The target is an AraC-type arabinose-binding/dimerisation domain-containing protein from Streptosporangiaceae.

Target sequence: MSTHVFFEPHEWSFQKLGHRGKLFESSSAVTSSNHLIIEIHGRLPAWLCQLECDFVYYVLEGHGTFHFEDRQENCKQGNLVTIPRGTKFTYEGDALKMLLTSTPPWGPAQERVFDDED

Starting nanobody, numbered sequentially along the chain: DVQLVESGGGLVQPGGSLRLSCAASGFTFSLYLMGWFRQAPGKEREFIGSIYVKYDWIFYAVSEKGRFTISRDNSKNTLYLQMNSLRPEDTAVYYCAAKAPTSSSADFAYWGQGTLVTVSS

Folding the sequences together gives this model.
Amino acid sequence: MSTHVFFEPHEWSFQKLGHRGKLFESSSAVTSSNHLIIEIHGRLPAWLCQLECDFVYYVLEGHGTFHFEDRQENCKQGNLVTIPRGTKFTYEGDALKMLLTSTPPWGPAQERVFDDED
Amino acid sequence: DVQLVESGGGLVQPGGSLRLSCAASGFTFSLYLMGWFRQAPGKEREFIGSIYVKYDWIFYAVSEKGRFTISRDNSKNTLYLQMNSLRPEDTAVYYCAAKAPTSSSADFAYWGQGTLVTVSS
Repeated sequence: MSTHVFFEPHEWSFQKLGHRGKLFESSSAVTSSNHLIIEIHGRLPAWLCQLECDFVYYVLEGHGTFHFEDRQENCKQGNLVTIPRGTKFTYEGDALKMLLTSTPPWGPAQERVFDDED
Repeated sequence: DVQLVESGGGLVQPGGSLRLSCAASGFTFSLYLMGWFRQAPGKEREFIGSIYVKYDWIFYAVSEKGRFTISRDNSKNTLYLQMNSLRPEDTAVYYCAAKAPTSSSADFAYWGQGTLVTVSS
């Protein structure tokens, strides 16, 4: 029996240095994307690039700043942040909570991670 | 010469527990993305979870949430998979895989030979 309405997960799917996320369980009927609640206090310690996924964040609460190679942009509740695949970025926030949608579904193998010191 | 060698597989009863190990060599373990996969007979290889070792950034596939735990011992260059509450559908060959975090390839580059886990009464 399929379920159409999903509760915000209770358990964190990952948690790292002020960043954490909860992956919504999806049904087999919606396989084109996945969705996470992302919470951040501080700055991600590395830069990221999604090789195969487009990321879209919608800001639910708080304030943040996304950093790109050539600019930075502030965000707040109600803003939509779009990061096409191939874009190198990092971000920071204080009590920032967002809904992340990845299209297609995110997996770790397609993600590049760059240390700040690199 | 990169090598990944899984061990710890075997026969276990439903509801039981098992810990798999993956001994790694030929690369700087602490700098890599490491992953666990499994493949049941006649099925596609399935992602279980991964760790960026340097950051202790662990991600689990939704279906494995709460039953499996990834860990490692950097002094032994060893990745672990703790599996609890095992079910017959967990029967598969379990693989360890590795990828440099800055690789421009979307695939894990290195794979172990696998270790068989059989869950049966």

All structures and binding outcomes here are computed predictions, not measurements.

Trial 1 puts tryptophan in place of Tyr55, a CDR2 residue that rests against target Pro45, Ala46 and Val113. Applied to this binder, the substitution is predicted to be neutral for binding. The larger ring also reaches target Leu17 and Asp115, while binder Trp57 loses target Leu48, so gains and losses may cancel. The starting nanobody remains the working design.

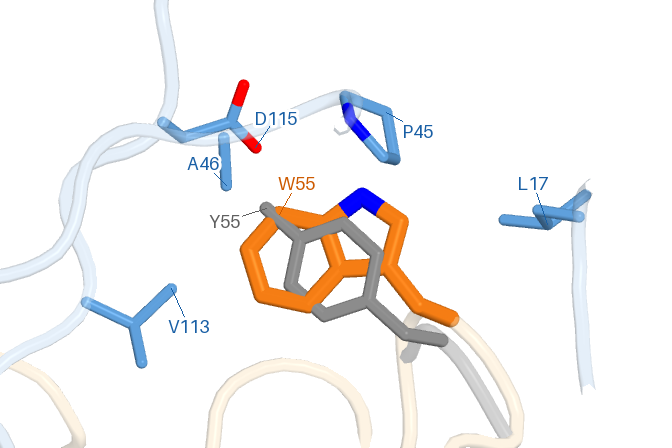
Tryptophan (orange) in place of Tyr55 (gray), with target Leu17, Pro45, Ala46, Val113 and Asp115 in blue. Here and below, any dashes link polar atoms that lie close in one sampled model; only those that persist from model to model count as bonds in the text.

Trial 2 puts proline in place of Phe108, which lies against target Ala109 from CDR3. According to the prediction, this makes the binder worse at holding the target. Proline keeps no stable target contact, and binder Ala106 loses target Glu52. Removing the aromatic ring and constraining the backbone probably disturb this part of the loop. Phe108 stays.

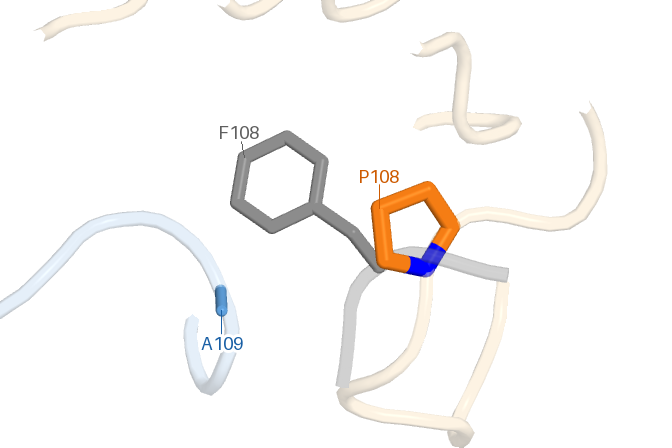
Proline in place of Phe108, with target Ala109.

Trial 3 tests isoleucine in place of Trp57, whose ring in CDR2 contacts target Phe14, Lys16 and Leu48. Following the substitution, the modelled complex shows severely impaired binding. No reliable binding arrangement emerges, so new contacts cannot be assigned. A small branched side chain, though hydrophobic, probably cannot cover the same surface as the indole ring. Trp57 is retained.

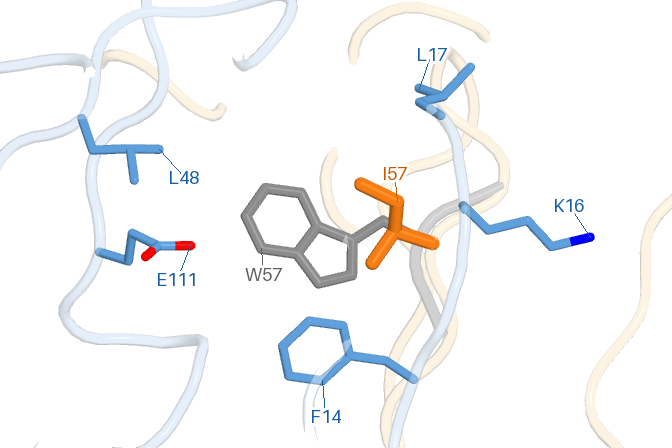
Isoleucine in place of Trp57, with target Phe14, Lys16, Leu17, Leu48 and Glu111.

Trial 4 puts glutamate in place of Trp57, again removing the ring that meets target Phe14, Lys16 and Leu48. The change is predicted to hurt binding greatly and is not kept. The binder cannot be placed with confidence. Glutamate could in principle pair with target Lys16, but losing the ring and bringing a charge to a largely nonpolar patch probably cost more.

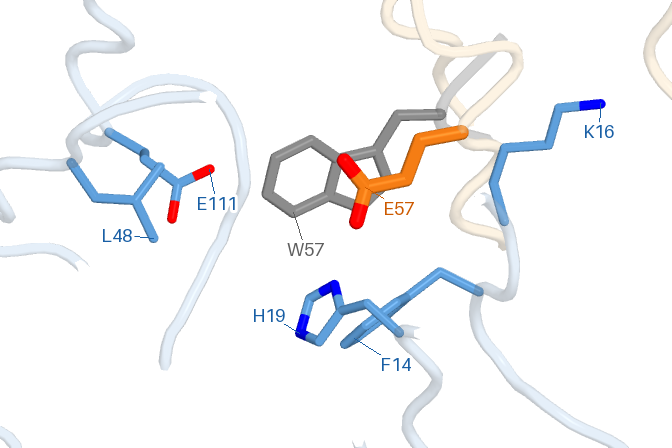
Glutamate in place of Trp57, with target Phe14, Lys16, His19, Leu48 and Glu111.

Trial 5 introduces arginine in place of Phe59, a CDR2 residue touching target Leu23 and Trp106. In this binder, the substitution is predicted to be highly detrimental to binding. The geometry of the complex becomes uncertain. A flexible, charged side chain is likely a poor partner for these hydrophobic residues, and the working design keeps Phe59.

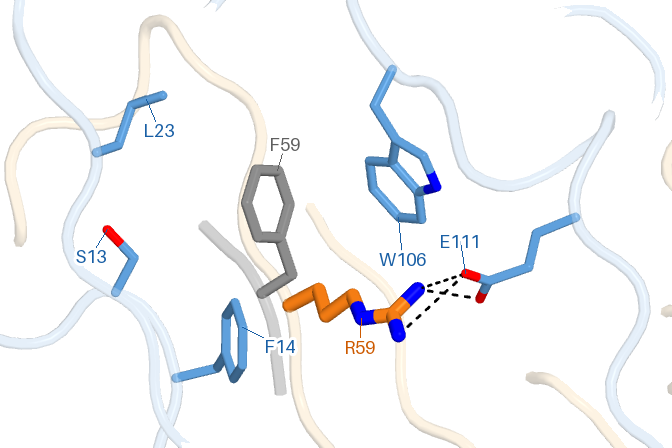
Arginine in place of Phe59, with target Ser13, Phe14, Leu23, Trp106 and Glu111.

Trial 6 tests phenylalanine in place of Trp57, beside target Phe14, Lys16 and Leu48. The prediction is that the binder holds the target less well. The smaller ring keeps target Lys16 but trades Phe14 and Leu48 for Leu17 and Pro45, and binder Lys65 gains a hydrogen bond to the backbone of target Glu11. Aromatic character alone apparently does not reproduce the fit of tryptophan, which stays.

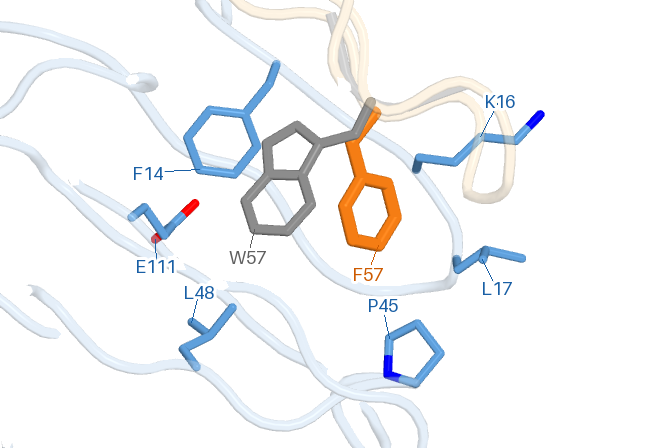
Phenylalanine in place of Trp57, with target Phe14, Lys16, Leu17, Pro45 and Leu48.

Trial 7 puts tyrosine in place of Trp57, at the same patch of target Phe14, Lys16 and Leu48. After this substitution, computed binding is greatly impaired, and the variant is set aside. There is no dependable model of its contacts. Tyrosine lacks the indole's shape, and its hydroxyl may be hard to accommodate, which could explain a larger loss than with phenylalanine.

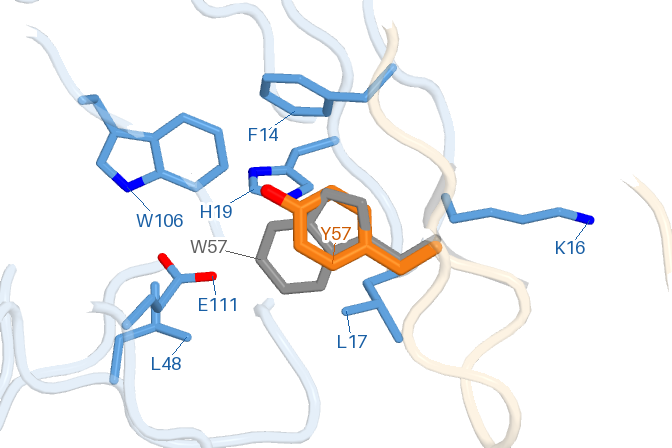
Tyrosine in place of Trp57, with target Phe14, Lys16, His19, Leu48 and Trp106.

Trial 8 puts glycine in place of Ser104, a CDR3 residue that only grazes target Leu51 and Arg112. The change is neutral for predicted binding and is not carried forward. Glycine makes the same faint contacts, while binder Trp57 loses target Leu48. The serine side chain appears to contribute little.

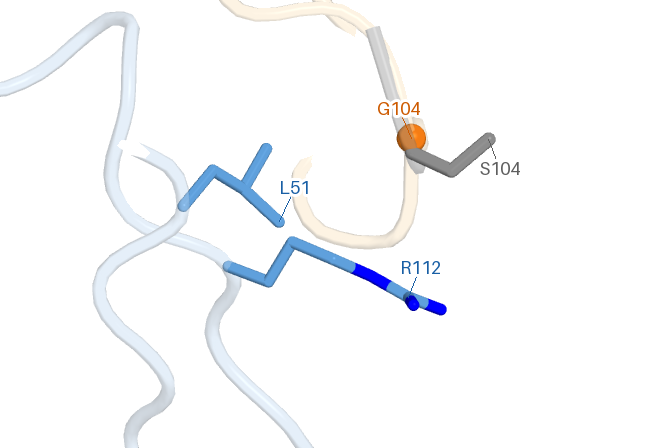
Glycine in place of Ser104, with target Leu51 and Arg112.

Trial 9 introduces arginine in place of Pro101, whose backbone in CDR3 hydrogen-bonds to the backbone of target Val113. Applied to the working design, the substitution is predicted to benefit binding. Arginine preserves that bond, adds hydrogen bonding to the same backbone and forms salt bridges with target Asp115 and Asp118. Charge pairing with the target's acidic tail probably outweighs the lost contact between binder Trp57 and target Leu48. Arg101 enters the working design.

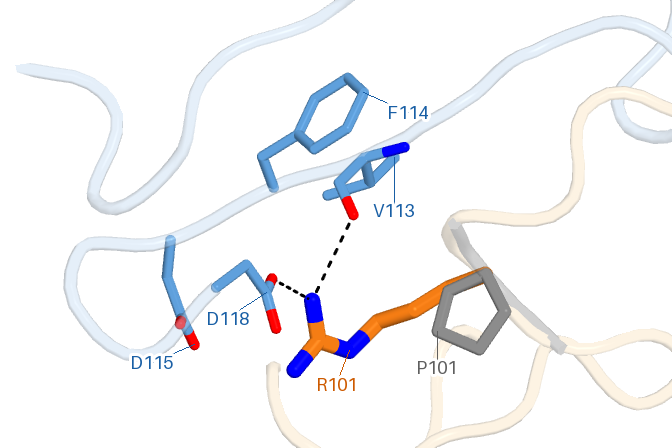
Arginine in place of Pro101, with target Val113, Phe114, Asp115 and Asp118.

Trial 10 tests aspartate in place of Ser103, which sits in CDR3 at the fringe of target Leu51 and Arg112. According to the prediction, the binder becomes worse at holding the target. Aspartate only brushes target Arg112, forming no salt bridge. Binder Thr102 loses target Phe114, although binder Trp57 gains target Leu48 and Val113. An unpaired negative charge near an acidic stretch of the target may be unfavorable. Ser103 stays.

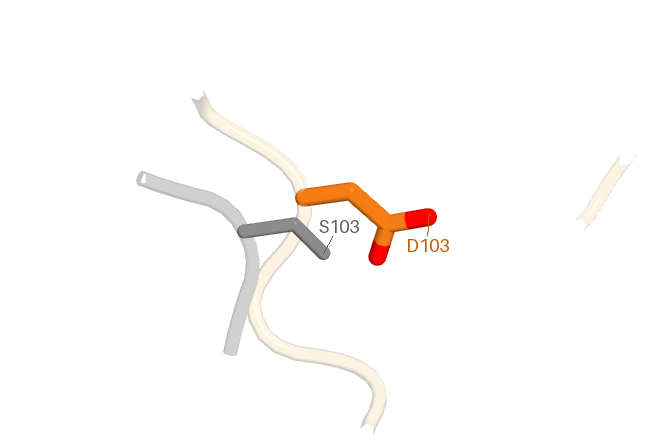
Aspartate in place of Ser103, with no target residue near enough to be drawn.

Trial 11 puts glycine in place of Asp107, a CDR3 residue in marginal contact with target Ala109. Following the substitution, the modelled complex shows improved binding. Gly107 forms a main-chain hydrogen bond with target Ala109, binder Lys99 shifts its hydrogen bond from the backbone of Ala109 to that of target Glu111, and binder Ser50 loses target Pro108. Glycine's flexibility probably lets the two backbones meet. Gly107 joins Arg101 in the working design.

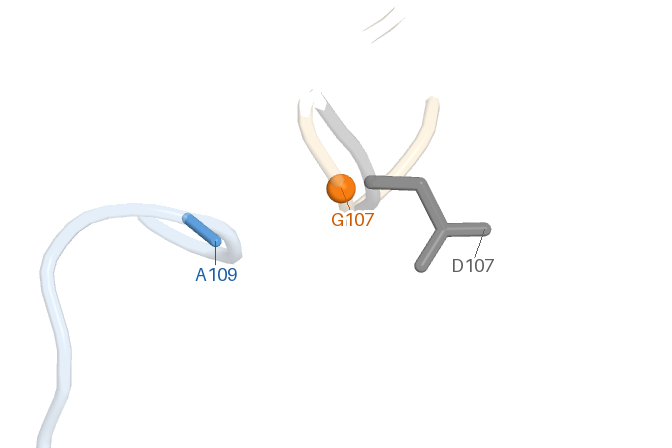
Glycine in place of Asp107, with target Ala109.

Trial 12 tests tyrosine in place of Ser105, which lightly touches target Leu51 and Ala109 from CDR3. The change is expected to be neutral for binding. Tyrosine engages these residues no more closely, though binder Lys99 regains its hydrogen bond to the backbone of target Ala109. The position seems too peripheral to use the extra bulk, and Ser105 is retained.

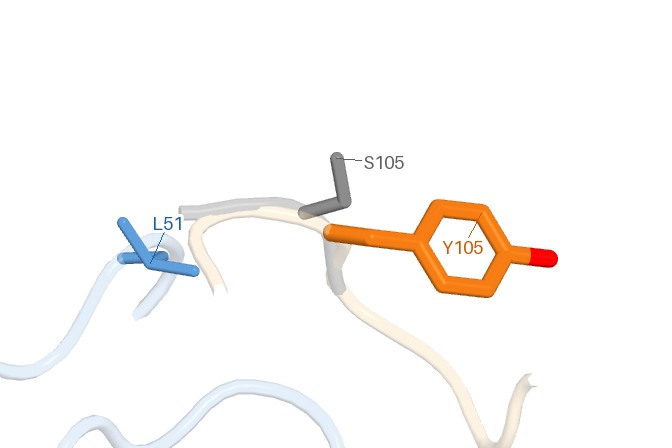
Tyrosine in place of Ser105, with target Leu51.

Trial 13 puts lysine in place of Tyr52, a CDR2 residue that hydrogen-bonds to target Glu111 and leans on Val113. In this binder, the substitution is predicted to be strongly detrimental to binding. Lysine contacts both residues and forms a salt bridge with Glu111, and some contacts appear elsewhere. However, binder Lys99 shifts from the backbone of target Glu111 back to that of Ala109, and binder Gly107 loses its main-chain bond. The salt bridge apparently cannot compensate for the missing ring and altered CDR3 bonding. Tyr52 stays.

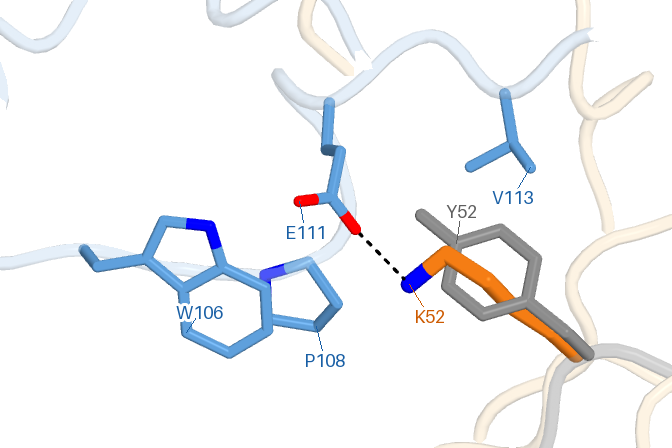
Lysine in place of Tyr52, with target Trp106, Pro108, Glu111 and Val113.

Trial 14 introduces serine in place of Thr102, which contacts target Phe114 and Asp118 from CDR3 and hydrogen-bonds through its backbone to target Arg112. The prediction leaves the binder no better or worse at holding the target. Serine loses only Phe114 among these partners. Binder Arg101 gains packing against target Val113, while binder Phe59 and Tyr60 lose target Ser13. The preserved backbone bond may matter more than threonine's methyl group. The working design is unchanged.

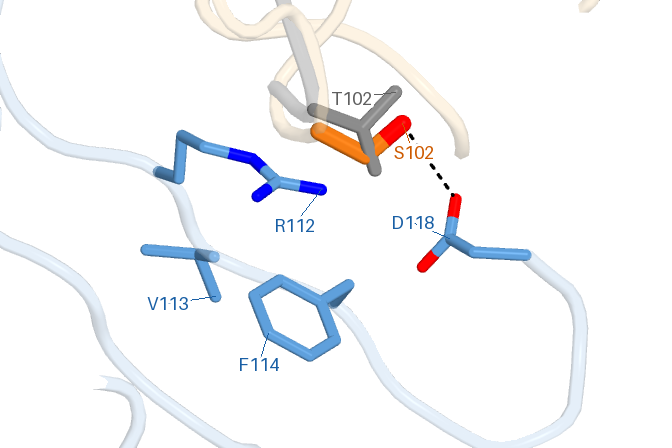
Serine in place of Thr102, with target Arg112, Val113, Phe114 and Asp118.

Trial 15 tests asparagine in place of Tyr52, the partner of target Glu111 and Val113. With this substitution, the complex shows impaired predicted binding. Asparagine loses the hydrogen bond and scarcely reaches Val113, although binder Trp57 and Lys99 gain contacts. Together with the lysine result, this suggests that the site needs both the ring and the polar reach of tyrosine, which is kept.

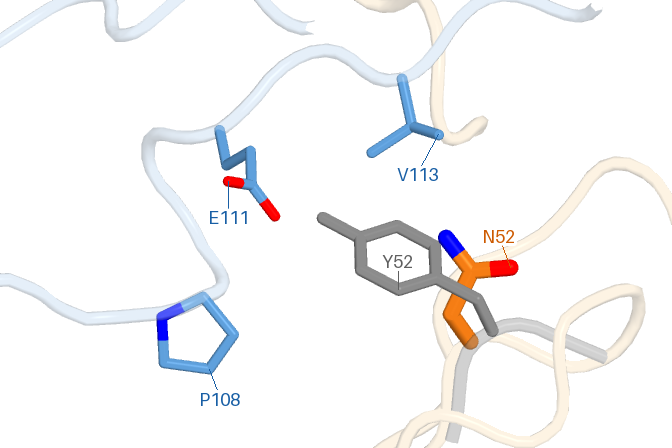
Asparagine in place of Tyr52, with target Pro108, Glu111 and Val113.

Trial 16 puts tyrosine in place of Phe59, which in the working design touches target Ser13, Trp106 and Pro108. The change is computed to be neutral for binding and is not adopted. Tyrosine keeps Trp106 and Pro108 but loses Ser13, as does binder Tyr60, and binder Val62 loses target Glu25. Given the arginine result, the aromatic ring seems to be what matters, with the hydroxyl merely tolerated.

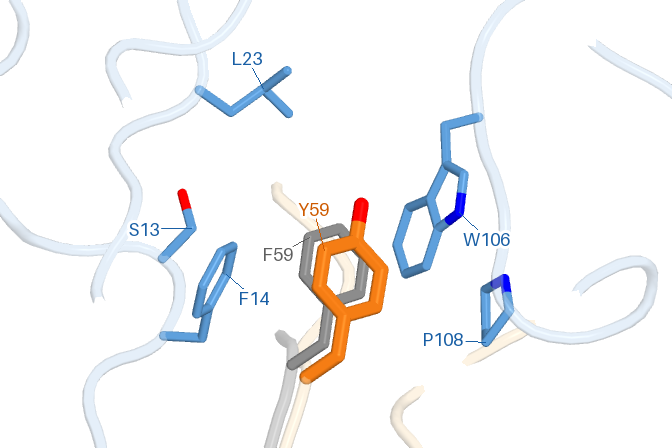
Tyrosine in place of Phe59, with target Ser13, Phe14, Leu23, Trp106 and Pro108.

Trial 17 puts tryptophan in place of Tyr55, which now contacts target Ala46 and Val113 and hydrogen-bonds to Asp115. Applied to this working design, the substitution is predicted to be beneficial for binding. The indole spans target Pro45, Ala46, Val113 and Asp115. Binder Trp57 trades target Pro45 for His19, and binder Asp56 loses its packing against target Lys16. Broader coverage may explain the gain, but the same substitution is neutral in trial 1, so its value probably depends on Arg101, Gly107 or both. Trp55 is carried forward.

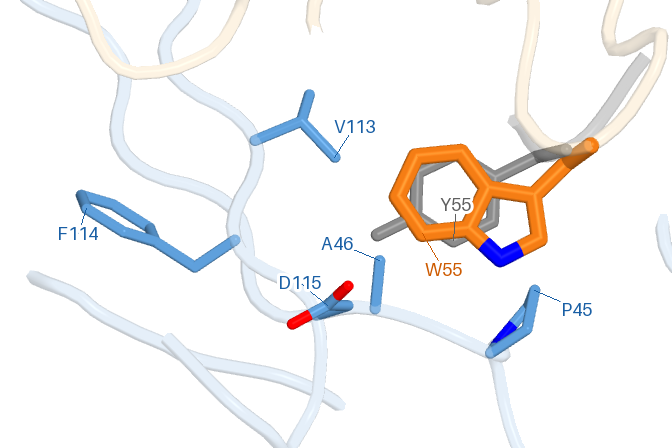
Tryptophan in place of Tyr55, with target Pro45, Ala46, Val113, Phe114 and Asp115.

Trial 18 tests lysine in place of Trp55, which covers target Pro45, Ala46, Val113 and Asp115. According to the prediction, this makes the binder far worse at holding the target. No trustworthy placement is obtained. Although target Asp115 offers an opposite charge, the rest of the patch is nonpolar and probably needs a broad ring such as tyrosine or tryptophan. Trp55 stays.

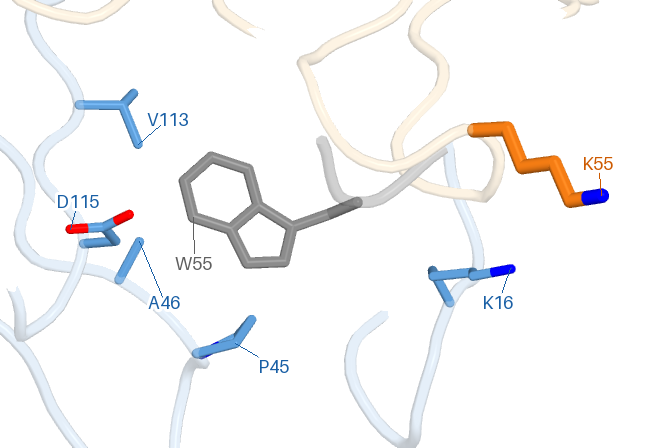
Lysine in place of Trp55, overlaid on the working design's pose, with target Lys16, Pro45, Ala46, Val113 and Asp115.

The highest-ranked design carries tryptophan in place of Tyr55, arginine in place of Pro101 and glycine in place of Asp107. Its predicted binding is far better than that of the starting nanobody, and its interface is modelled with confidence.

Final sequence: DVQLVESGGGLVQPGGSLRLSCAASGFTFSLYLMGWFRQAPGKEREFIGSIYVKWDWIFYAVSEKGRFTISRDNSKNTLYLQMNSLRPEDTAVYYCAAKARTSSSAGFAYWGQGTLVTVSS

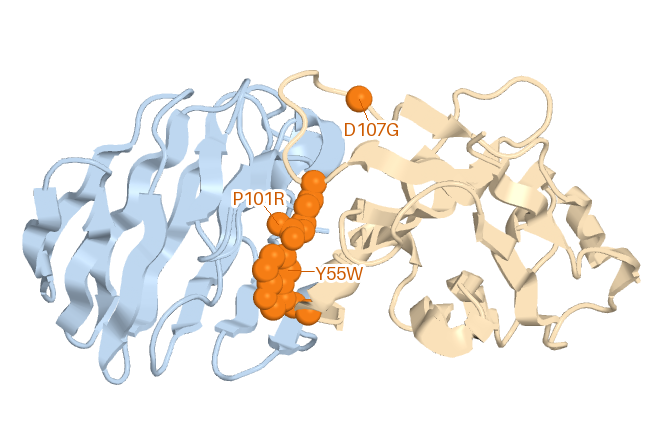
The final complex, with the target in pale blue, the binder in pale orange and the side chains that differ from the start as orange spheres.

The predictions favor a binder that presents an aromatic CDR2 to this target. Binder position 57 is the most demanding of those tested: tryptophan, which in the final design meets target Phe14, His19 and Leu44, outranks even phenylalanine and tyrosine. Position 52 favors tyrosine, bonding to target Glu111 while resting on Val113, and position 59 accepts phenylalanine or tyrosine against target Trp106. Position 55 favors a large ring over target Pro45, Ala46 and Val113, with tryptophan ahead once Arg101 and Gly107 are present.

In CDR3, the predictions favor backbone hydrogen bonds along target Ala109 to Val113, with glycine at binder position 107, arginine at 101 to pair with target Asp115 and Asp118, and phenylalanine at 108. Binder positions 102, 104 and 105 tolerate the substitutions tried without gaining from them. The changes to avoid are proline at 108, aspartate at 103 and charged or small side chains in place of the CDR2 rings, even where an opposite charge lies nearby on the target.